Substitutions at an antibody interface with a YdeI/OmpD-like protein

The target was a bacteriocin resistance YdeI/OmpD-like protein, or possibly one domain of it.

Target sequence: MPSKNISEGVVHRLPNDLRKTLLADENTLELWENITPLARNEWICWVEDAKREDTRLKRINRVSSDLKAGKRRPCCWPGCPHRKK

Starting antibody Fv, numbered sequentially along each chain: VH: DVQLQESGPSLVKPSQTLSLTCSVTGDSGTIRARSWIRKFPGNRLEYMGYVTFFEKTNYNPSLKSRISITRDTSKNQYYLDLNSVTTEDTATYYCANRRGEYWGQGTLVTVSA VL: DIVLTQSPATLSVTPGNSVSLSCRASQSVDDELHWYQQKSHESPRLLIKAASERLSGIPSRFSGSGSGTDFTLSINSVETEDFGMYFCQQVLYLPLTFGGGTKLEIK

Predicted structure:
């Protein structure tokens, strides 16, 4: 299977709104590509776990700011509950 | 006001290594990946690969491990080495940012005996 | 590799008329399709990203549409500075690939 240009999670695909935010800032994109597949999976799952659109948008923006601050995964989140494969 | 400029020889003999430099100016300390793209005679474009700020690379499989893309952060330069060239490697070579927004002017490299 | 087929190969148009350029992908690339313009002796210039997002400074007469496998670049009321080559590029799958190009020329 061909590899994606922008890396995804282990079990989670990269949603379009997060993908566009990552692409809008080259620094954020580079940091995203430098974390592990498991870490990316945690960020994606955390974003998608939001029930409200305004919470989702805040989480998407926080992916960018937290990556720039050196964080590798969402703070204080219990982790992705999805364990397929 | 980000500017990219390719430099290197315009003529390379078959079996030699083609080596080019991409110099970047106007970059305000941004973490960036840099790509190499070439345009063959007949207007065919080929994405060759990129190197990230963290020195991870991704290469077009068509180049069969002949390619190496590297960087020197202290000089804000990015390098292309293409080994064992043939006349089929004659092309205009460009460096660009990963998102394709900034391109160098291109440099024609002719491979001939 | 994802093959992008651009048609027509050459498109002759009188300035003032509108045109559409086609790019078809061999498999879905979602909206991850870019359009470039390249005039003689110049570097490629990114016009449209993500199928429809016009870059800053690109005239509003350029627009992009489509998703999946079929994409269109439209130029409303072609101007003389618009003549040149147009390339599509898919950016979803590695290796990134370009279409073969459409030459837009004066009729």
């Amino acid at each position: 299977m061909p590899s994606k240009n922008i890396s995804e999670g282990v079990v989670h695909r990269l949603p379009n709104d997060l993908r566009k935010t990552l692409l809008a800032d080259e620094n954020t994109l580079e940091l995203w590509e430098n974390i592990t597949p498991l870490a990316r999976n945690e960020w994606i799952c955390w974003v998608e776990d939001a029930k409200r659109e305004d919470t989702r948008l805040k989480r998407i923006n926080r992916v960018s700011s937290d990556l720039k601050a050196g964080k590798r995964r969402p703070c204080c989140w219990p982790g992705c509950p999805h364990r397929k494969k | 006001d980000v500017q990219l400029q390719e430099s290197g020889p315009s003529l390379v003999k078959p079996s030699q290594t083609l080596s080019l430099t991409c110099s970047v100016t106007g970059d305000s300390g941004t973490i960036r990946a840099r790509s190499w793209i070439r345009k063959f005679p007949g207007n065919r474009l080929e994405y060759m690969g990129y190197v990230t700020f963290f020195e991870k690379t991704n290469y077009n499989p068509s180049l069969k491990s002949r390619i190496s893309i590297t960087r020197d952060t202290s000089k804000n330069q990015y390098y292309l080495d293409l080994n064992s060239v043939t006349t089929e490697d004659t092309a205009t070579y460009y460096c660009a940012n990963r998102r394709g927004e900034y391109w160098g002017q291109g440099t024609l490299v002719t491979v001939s005996a | 590799d994802i093959v992008l087929t651009q048609s027509p190969a050459t498109l002759s148009v009188t300035p003032g008329n509108s045109v559409s350029l086609s790019c078809r992908a061999s498999q879905s690339v979602d909206d991850e399709l870019h359009w470039y313009q390249q005039k003689s002796h110049e570097s490629p210039r990114l016009l449209i990203k993500a199928a429809s997002e016009r870059l800053s400074g690109i005239p509003s007469r350029f627009s992009g549409s489509g998703s999946g496998t079929d994409f269109t670049l439209s130029i409303n009321s072609v101007e003389t500075e618009d003549f040149g080559m147009y390339f599509c590029q898919q950016v979803l799958y590695l290796p990134l690939t370009f279409g073969g190009g459409t030459k837009l020329e004066i009729k």

All structures and outcomes here were predicted by computation, and none was tested experimentally.

Step 1. We began with VL Glu32→Asp + VL Leu94→Tyr. The glutamate lay against target Arg19 in a salt bridge, and the leucine touched target Lys4 and Asn5. Predicted affinity was lower, so the starting design remained the template. Both the salt bridge and the Asn5 contact survived, but packing against Arg19 and Lys4 was lost, suggesting a looser fit.

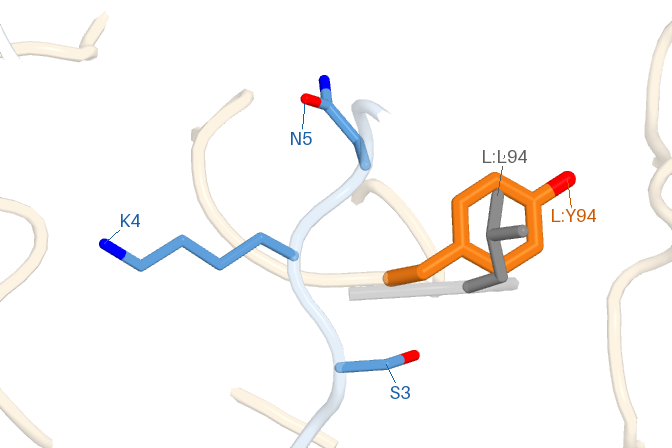
VL Leu94→Tyr beside target Ser3, Lys4 and Asn5, with the old side chain gray, the new one orange and the target blue. Here and below, any dashes link polar atoms that lie close in one sampled model; the description keeps to bonds found in a majority of the models.

Step 2. Next came VH Thr52→Pro + VL Leu92→Asn + VL Leu94→Gly + VL Leu96→Phe. The threonine grazed target Glu30, while the three CDR-L3 leucines covered target Lys4 and Asn5. The calculation strongly disfavored the variant. No reliable pose emerged, leaving the cause uncertain.

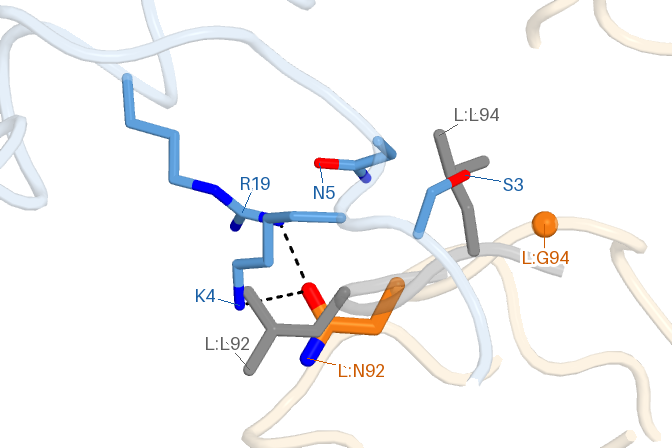
VL Leu92→Asn and Leu94→Gly near target Lys4, Asn5 and Arg19.

Step 3. In VH Ile31→Ser + VH Arg99→Leu, the isoleucine had touched target Asn27, Glu30 and Leu31, and the arginine had contacted target Glu26 and hydrogen-bonded to the backbone of Leu23 and Ala24. Predicted affinity increased, and this became the template. The leucine still rested on Glu26, which the serine only brushed. With interactions mostly lost, the contacts did not explain the gain.

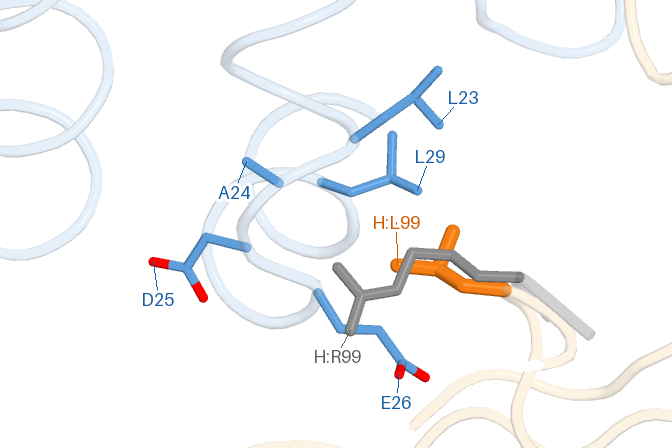
VH Arg99→Leu near target Leu23, Ala24 and Glu26.

Step 4. VL Asp31→Trp + VL Leu92→Phe replaced a salt bridge to target Lys20 and a leucine lying on target Lys4. Predicted affinity was essentially unchanged, and the template stayed. The tryptophan covered target Arg19, Lys20 and Leu23, and the phenylalanine spanned Lys4 and Arg19. Added packing may have offset the lost charge pair.

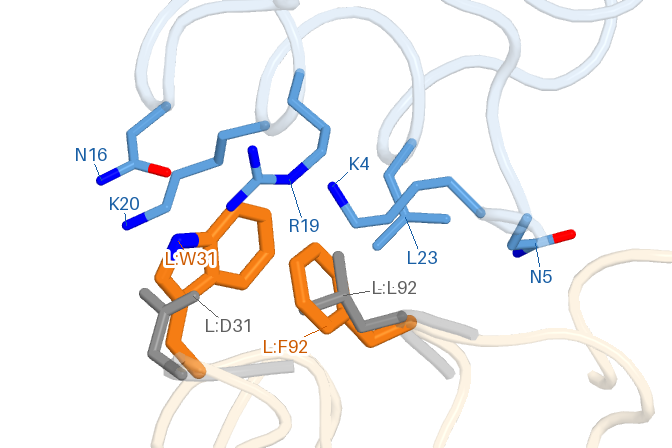
VL Asp31→Trp and Leu92→Phe near target Lys4, Arg19, Lys20 and Leu23.

Step 5. VH Ser31→Asp + VL Leu92→Pro altered the light touch on target Glu26 and, again, the leucine on target Lys4. The modelled interface deteriorated sharply. Proline kept the backbone hydrogen bond to target Asn5 but lost Lys4, while the aspartate brought negative charge near target Glu30. Either could have hurt.

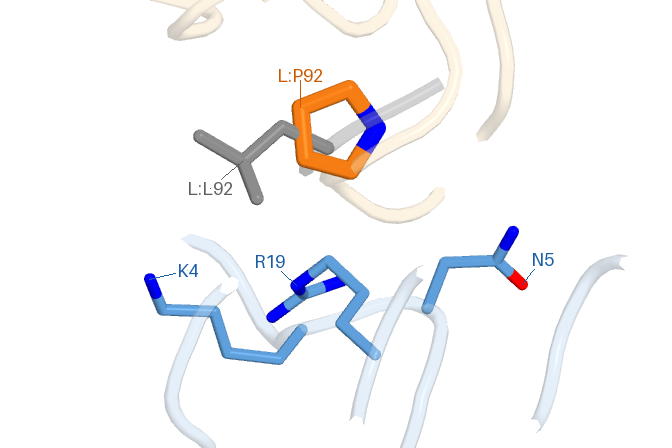
VL Leu92→Pro near target Lys4, Asn5 and Arg19.

Step 6. Then came VH Ser31→Lys + VH Phe54→Leu + VH Asn97→His + VL Val91→Ala. The serine brushed target Glu26, the asparagine hydrogen-bonded to it, the phenylalanine covered target Glu30, Leu31 and Asn34, and the valine's backbone bonded to target Asn5. Predicted affinity was much lower. Without a dependable pose, no single substitution could be blamed.

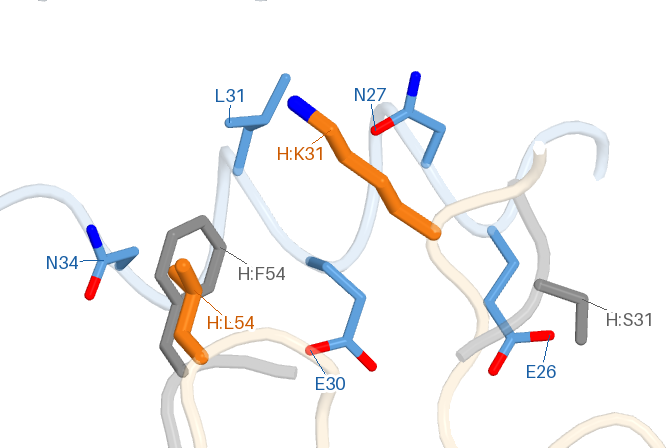
VH Phe54→Leu and Ser31→Lys near target Glu26, Glu30, Leu31 and Asn34.

Step 7. VH Arg98→His + VL Leu94→Tyr changed the CDR-H3 residue resting on target Leu29 and the leucine on target Lys4 and Asn5. This was predicted to destabilize the complex severely. The antibody could not be placed confidently. Since the tyrosine had allowed a pose in step 1, suspicion fell on losing the arginine's reach and charge.

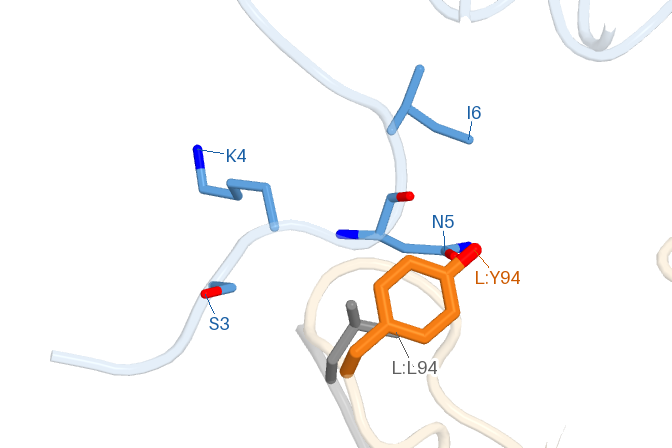
VL Leu94→Tyr overlaid on the template's pose, near target Ser3 to Ile6.

Step 8. The substitutions were VH Thr30→Val + VH Thr52→Arg + VH Phe53→Gly + VL Asp30→Arg. Neither position 30 had a steady contact; VH Thr52 grazed target Glu30, and the VH Phe53 backbone bonded to it. Predicted affinity decreased. VH Arg52 formed a salt bridge with Glu30, but VH Phe54 lost target Glu30 and Leu31, and VL Arg30 approached target Lys4 and Arg13. Repulsion and lost packing probably outweighed the new bridge.

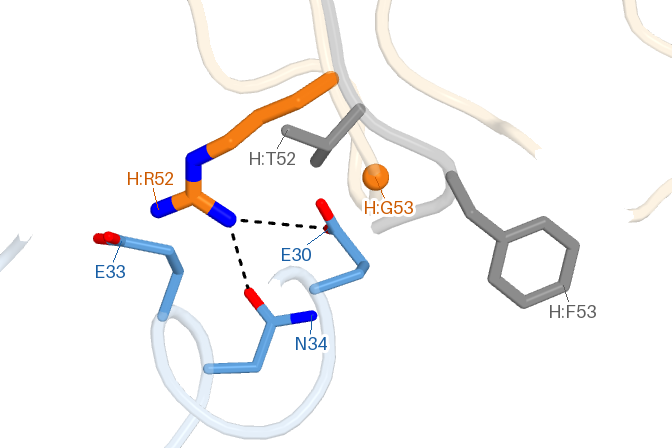
VH Thr52→Arg and Phe53→Gly near target Glu30, Glu33 and Asn34.

Step 9. VH Thr52→Ser + VL Leu92→Trp revisited the threonine skimming target Glu30 and the leucine on target Lys4. The modelled interface improved, and both substitutions entered the template. The serine still hardly touched Glu30, whereas the tryptophan spanned target Lys4 and Arg19. A broad ring suits those long side chains, although phenylalanine had reached both in step 4 without a net gain, and the serine may have contributed.

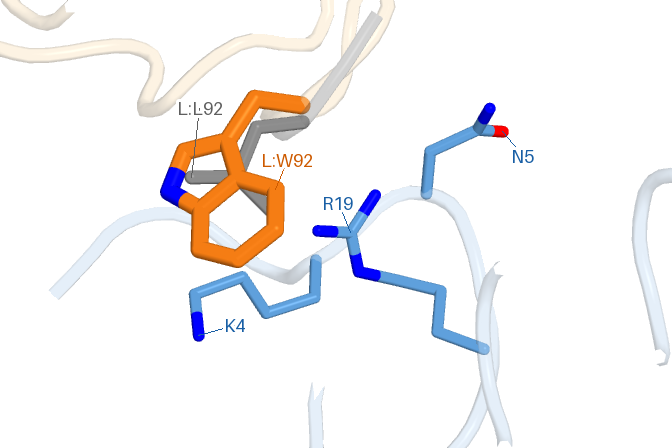
VL Leu92→Trp near target Lys4, Asn5 and Arg19.

Step 10. VH Arg98→Thr + VL Trp92→Gln removed that ring, along with an arginine contacting target Asn5, Glu26 and Leu29. Predicted affinity decreased steeply. No trustworthy pose was found; plausibly, too much had been taken from the two large side chains around Asn5.

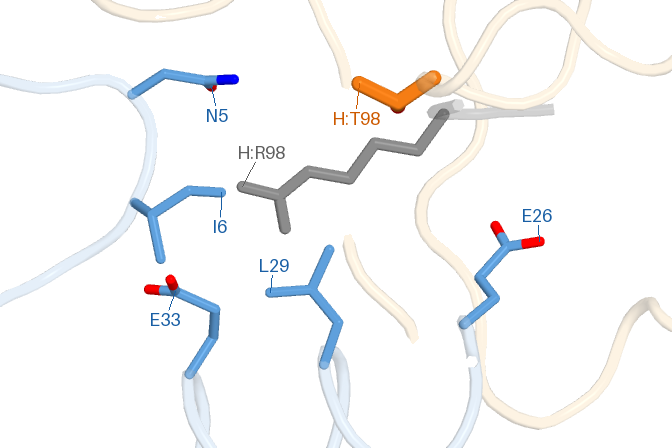
VH Arg98→Thr overlaid on the template's pose, near target Asn5, Glu26, Leu29 and Glu33.

Step 11. VH Tyr102→Ser + VL Leu94→Gly paired a tyrosine lacking steady contact with the leucine on target Lys4 and Asn5. The pair was strongly disfavored by the calculation. The serine remained out of contact, and glycine kept only the backbone bond to target Ser3. Lost packing and a floppier loop were likely causes, though the tyrosine may have mattered indirectly.

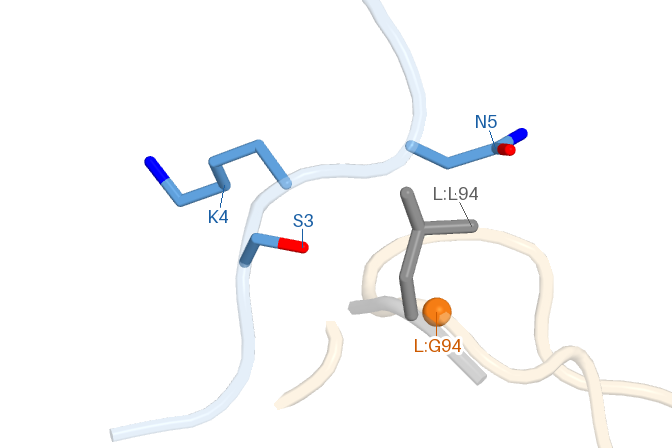
VL Leu94→Gly beside target Ser3, Lys4 and Asn5.

Step 12. We turned to VH Gly29→Leu + VL Val91→Gln + VL Tyr93→Gln + VL Leu96→Lys. The glycine and valine backbones bonded to target Asn27 and Asn5, respectively; the tyrosine covered target Pro2 and Lys4, and the leucine touched Asn5. Predicted affinity was far lower. The Asn27 bond vanished, VL Gln93 held only Pro2, and VL Lys96 scarcely reached Asn5. Polar side chains apparently covered this segment less well.

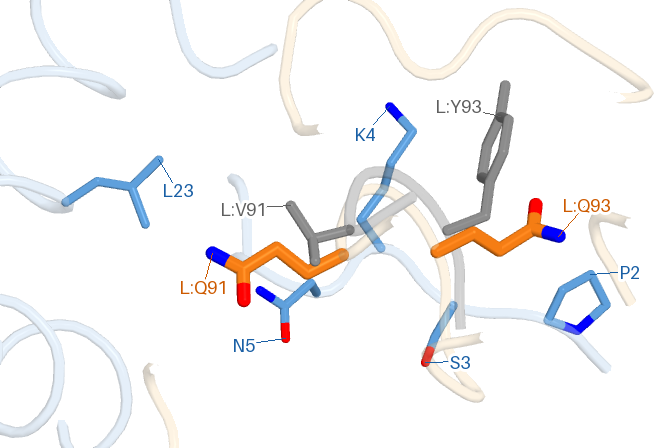
VL Tyr93→Gln and Val91→Gln near target Pro2, Lys4 and Asn5.

Step 13. VH Gly29→Phe + VH Phe53→Trp changed residues whose backbones bonded to target Asn27 and Glu30, respectively. The calculation showed no clear preference, so the template was retained. The tryptophan added packing on Glu30 while the Asn27 bond disappeared, perhaps an even trade.

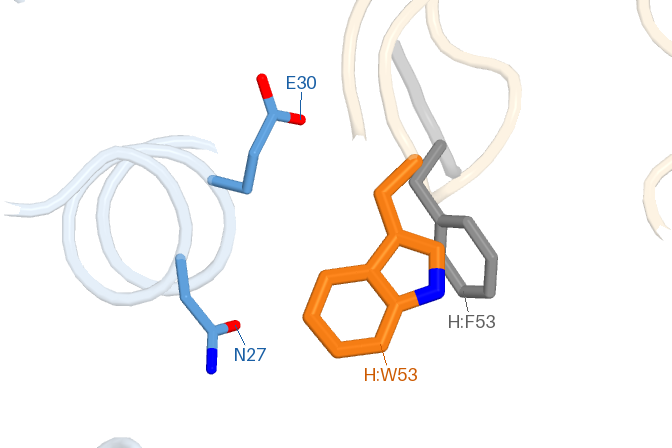
VH Phe53→Trp near target Asn27 and Glu30.

Step 14. With VH Phe54→Val + VL Val91→Pro, we returned to the ring over target Glu30, Leu31 and Asn34 and the backbone bond to target Asn5. The modelled interface deteriorated greatly. Proline preserved that bond, but VH Val54 reached only Asn34, probably being too small to span the helix surface.

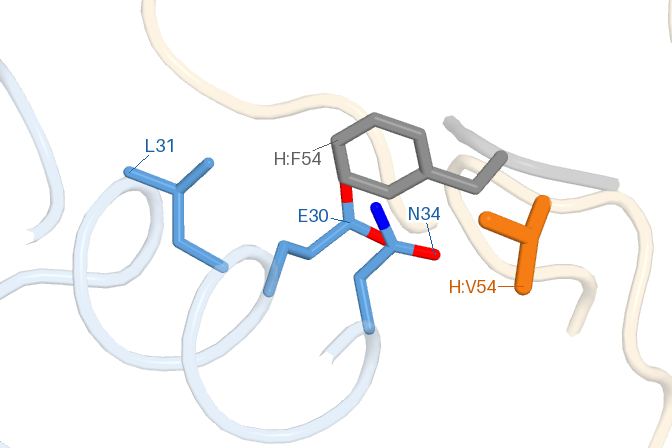
VH Phe54→Val near target Glu30, Leu31 and Asn34.

Step 15. VH Arg32→Thr + VH Phe54→Leu replaced the same ring and an arginine touching target Asn27 and Glu30. Once more, predicted affinity was much lower. The threonine merely grazed Asn27, and leucine, like valine, held only target Asn34. Hydrophobicity without the ring's breadth seemed insufficient, although the arginine's loss could also have counted.

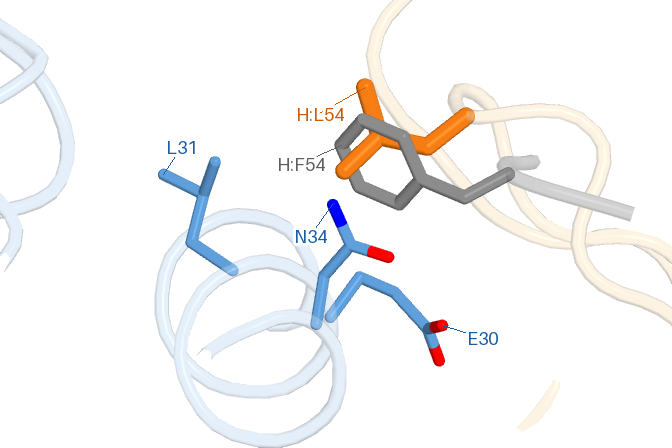
VH Phe54→Leu near target Glu30, Leu31 and Asn34.

Step 16. Next was VH Arg34→Trp + VH Phe53→Tyr + VH Glu101→Thr + VL Val91→Ala. The arginine had no steady contact, the glutamate sat near target Glu26, and the phenylalanine and valine backbones bonded to target Glu30 and Asn5, respectively. The combination was predicted to stabilize the complex and became the template. Both backbone bonds persisted, the tyrosine leaned on Glu30, and VH Ser31 gained hydrogen bonds to target Asn27. Neither the tryptophan nor the threonine made steady contact. Removing repulsion near Glu26 probably helped, but no substitution was isolated.

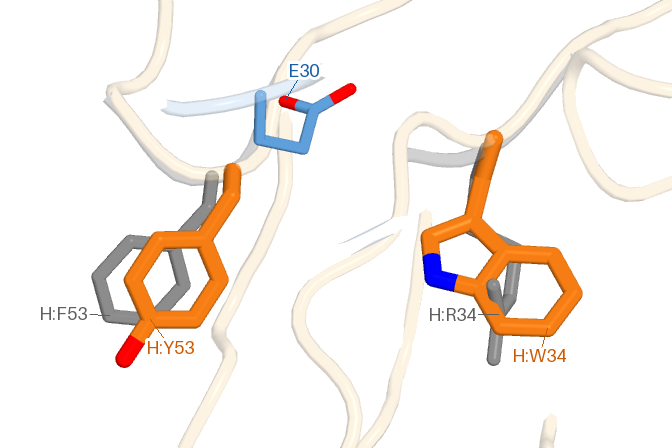
VH Phe53→Tyr and Arg34→Trp, shown with target Glu30.

Step 17. VH Arg32→Ser + VL Leu94→Asp replaced an arginine by then salt-bridged to target Glu26 and the leucine on target Lys4 and Asn5. Predicted affinity decreased markedly. The serine hydrogen-bonded to Glu26 and the aspartate to Asn5, but these apparently could not replace the salt bridge and the packing on Lys4.

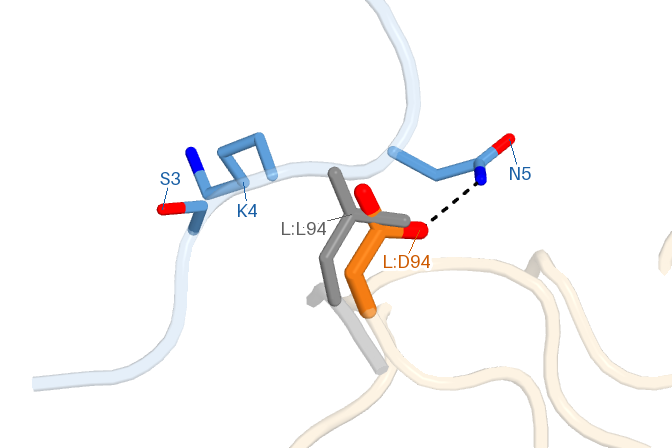
VL Leu94→Asp beside target Ser3, Lys4 and Asn5.

Step 18. In VL Asp31→Lys + VL Tyr93→Gly, the aspartate had paired with target Arg19 and Lys20, and the tyrosine had covered target Pro2 and Lys4. The calculation disfavored the change. The lysine found no steady partner, glycine only skimmed target Ser3 and Asn5, and VL Asp30 and Glu32 lost their bridges to Arg19. Charge reversal and ring removal probably both contributed.

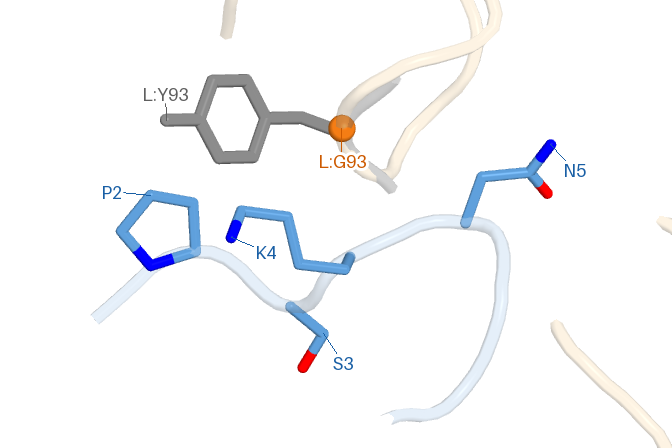
VL Tyr93→Gly near target Pro2 to Asn5.

The best design came from step 16 and also carried the substitutions of steps 3 and 9. Its predicted affinity was far higher than at the start, and its interface was modelled confidently.

Final sequence: VH: DVQLQESGPSLVKPSQTLSLTCSVTGDSGTSRAWSWIRKFPGNRLEYMGYVSYFEKTNYNPSLKSRISITRDTSKNQYYLDLNSVTTEDTATYYCANRLGTYWGQGTLVTVSA VL: DIVLTQSPATLSVTPGNSVSLSCRASQSVDDELHWYQQKSHESPRLLIKAASERLSGIPSRFSGSGSGTDFTLSINSVETEDFGMYFCQQAWYLPLTFGGGTKLEIK

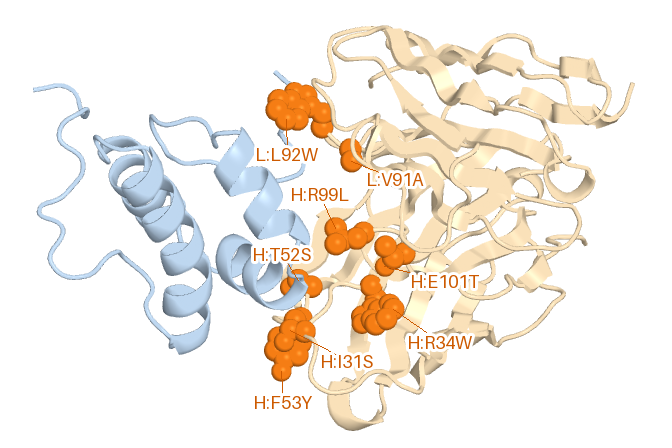
The final complex, with the target pale blue, the antibody pale orange and side chains differing from the start as orange spheres.

So what did this target want? Along its Pro2 to Asn5 loop, the predictions favored backbone hydrogen bonds backed by nonpolar packing: VL Trp92, Tyr93, Leu94 and Leu96, with alanine accepted at VL 91. Its basic Arg19 and Lys20 were met by acidic VL Asp30, Asp31, Glu32 and Glu53. Its acidic Glu26 and Glu33 were met by VH Arg32 and Arg98, with VH Asn97 and Leu99 also on Glu26 and VH Ser31 on Asn27. The helix surface at target Glu30, Leu31 and Asn34 suited aromatic rings at VH 53 and especially VH 54.

Although substitutions were always tested in combination, the predictions argued against shrinking VH Phe54, replacing VH Arg32 or Arg98, putting glycine or small polar residues in VL 92 to 94, and placing like charges beside either charged patch of the target.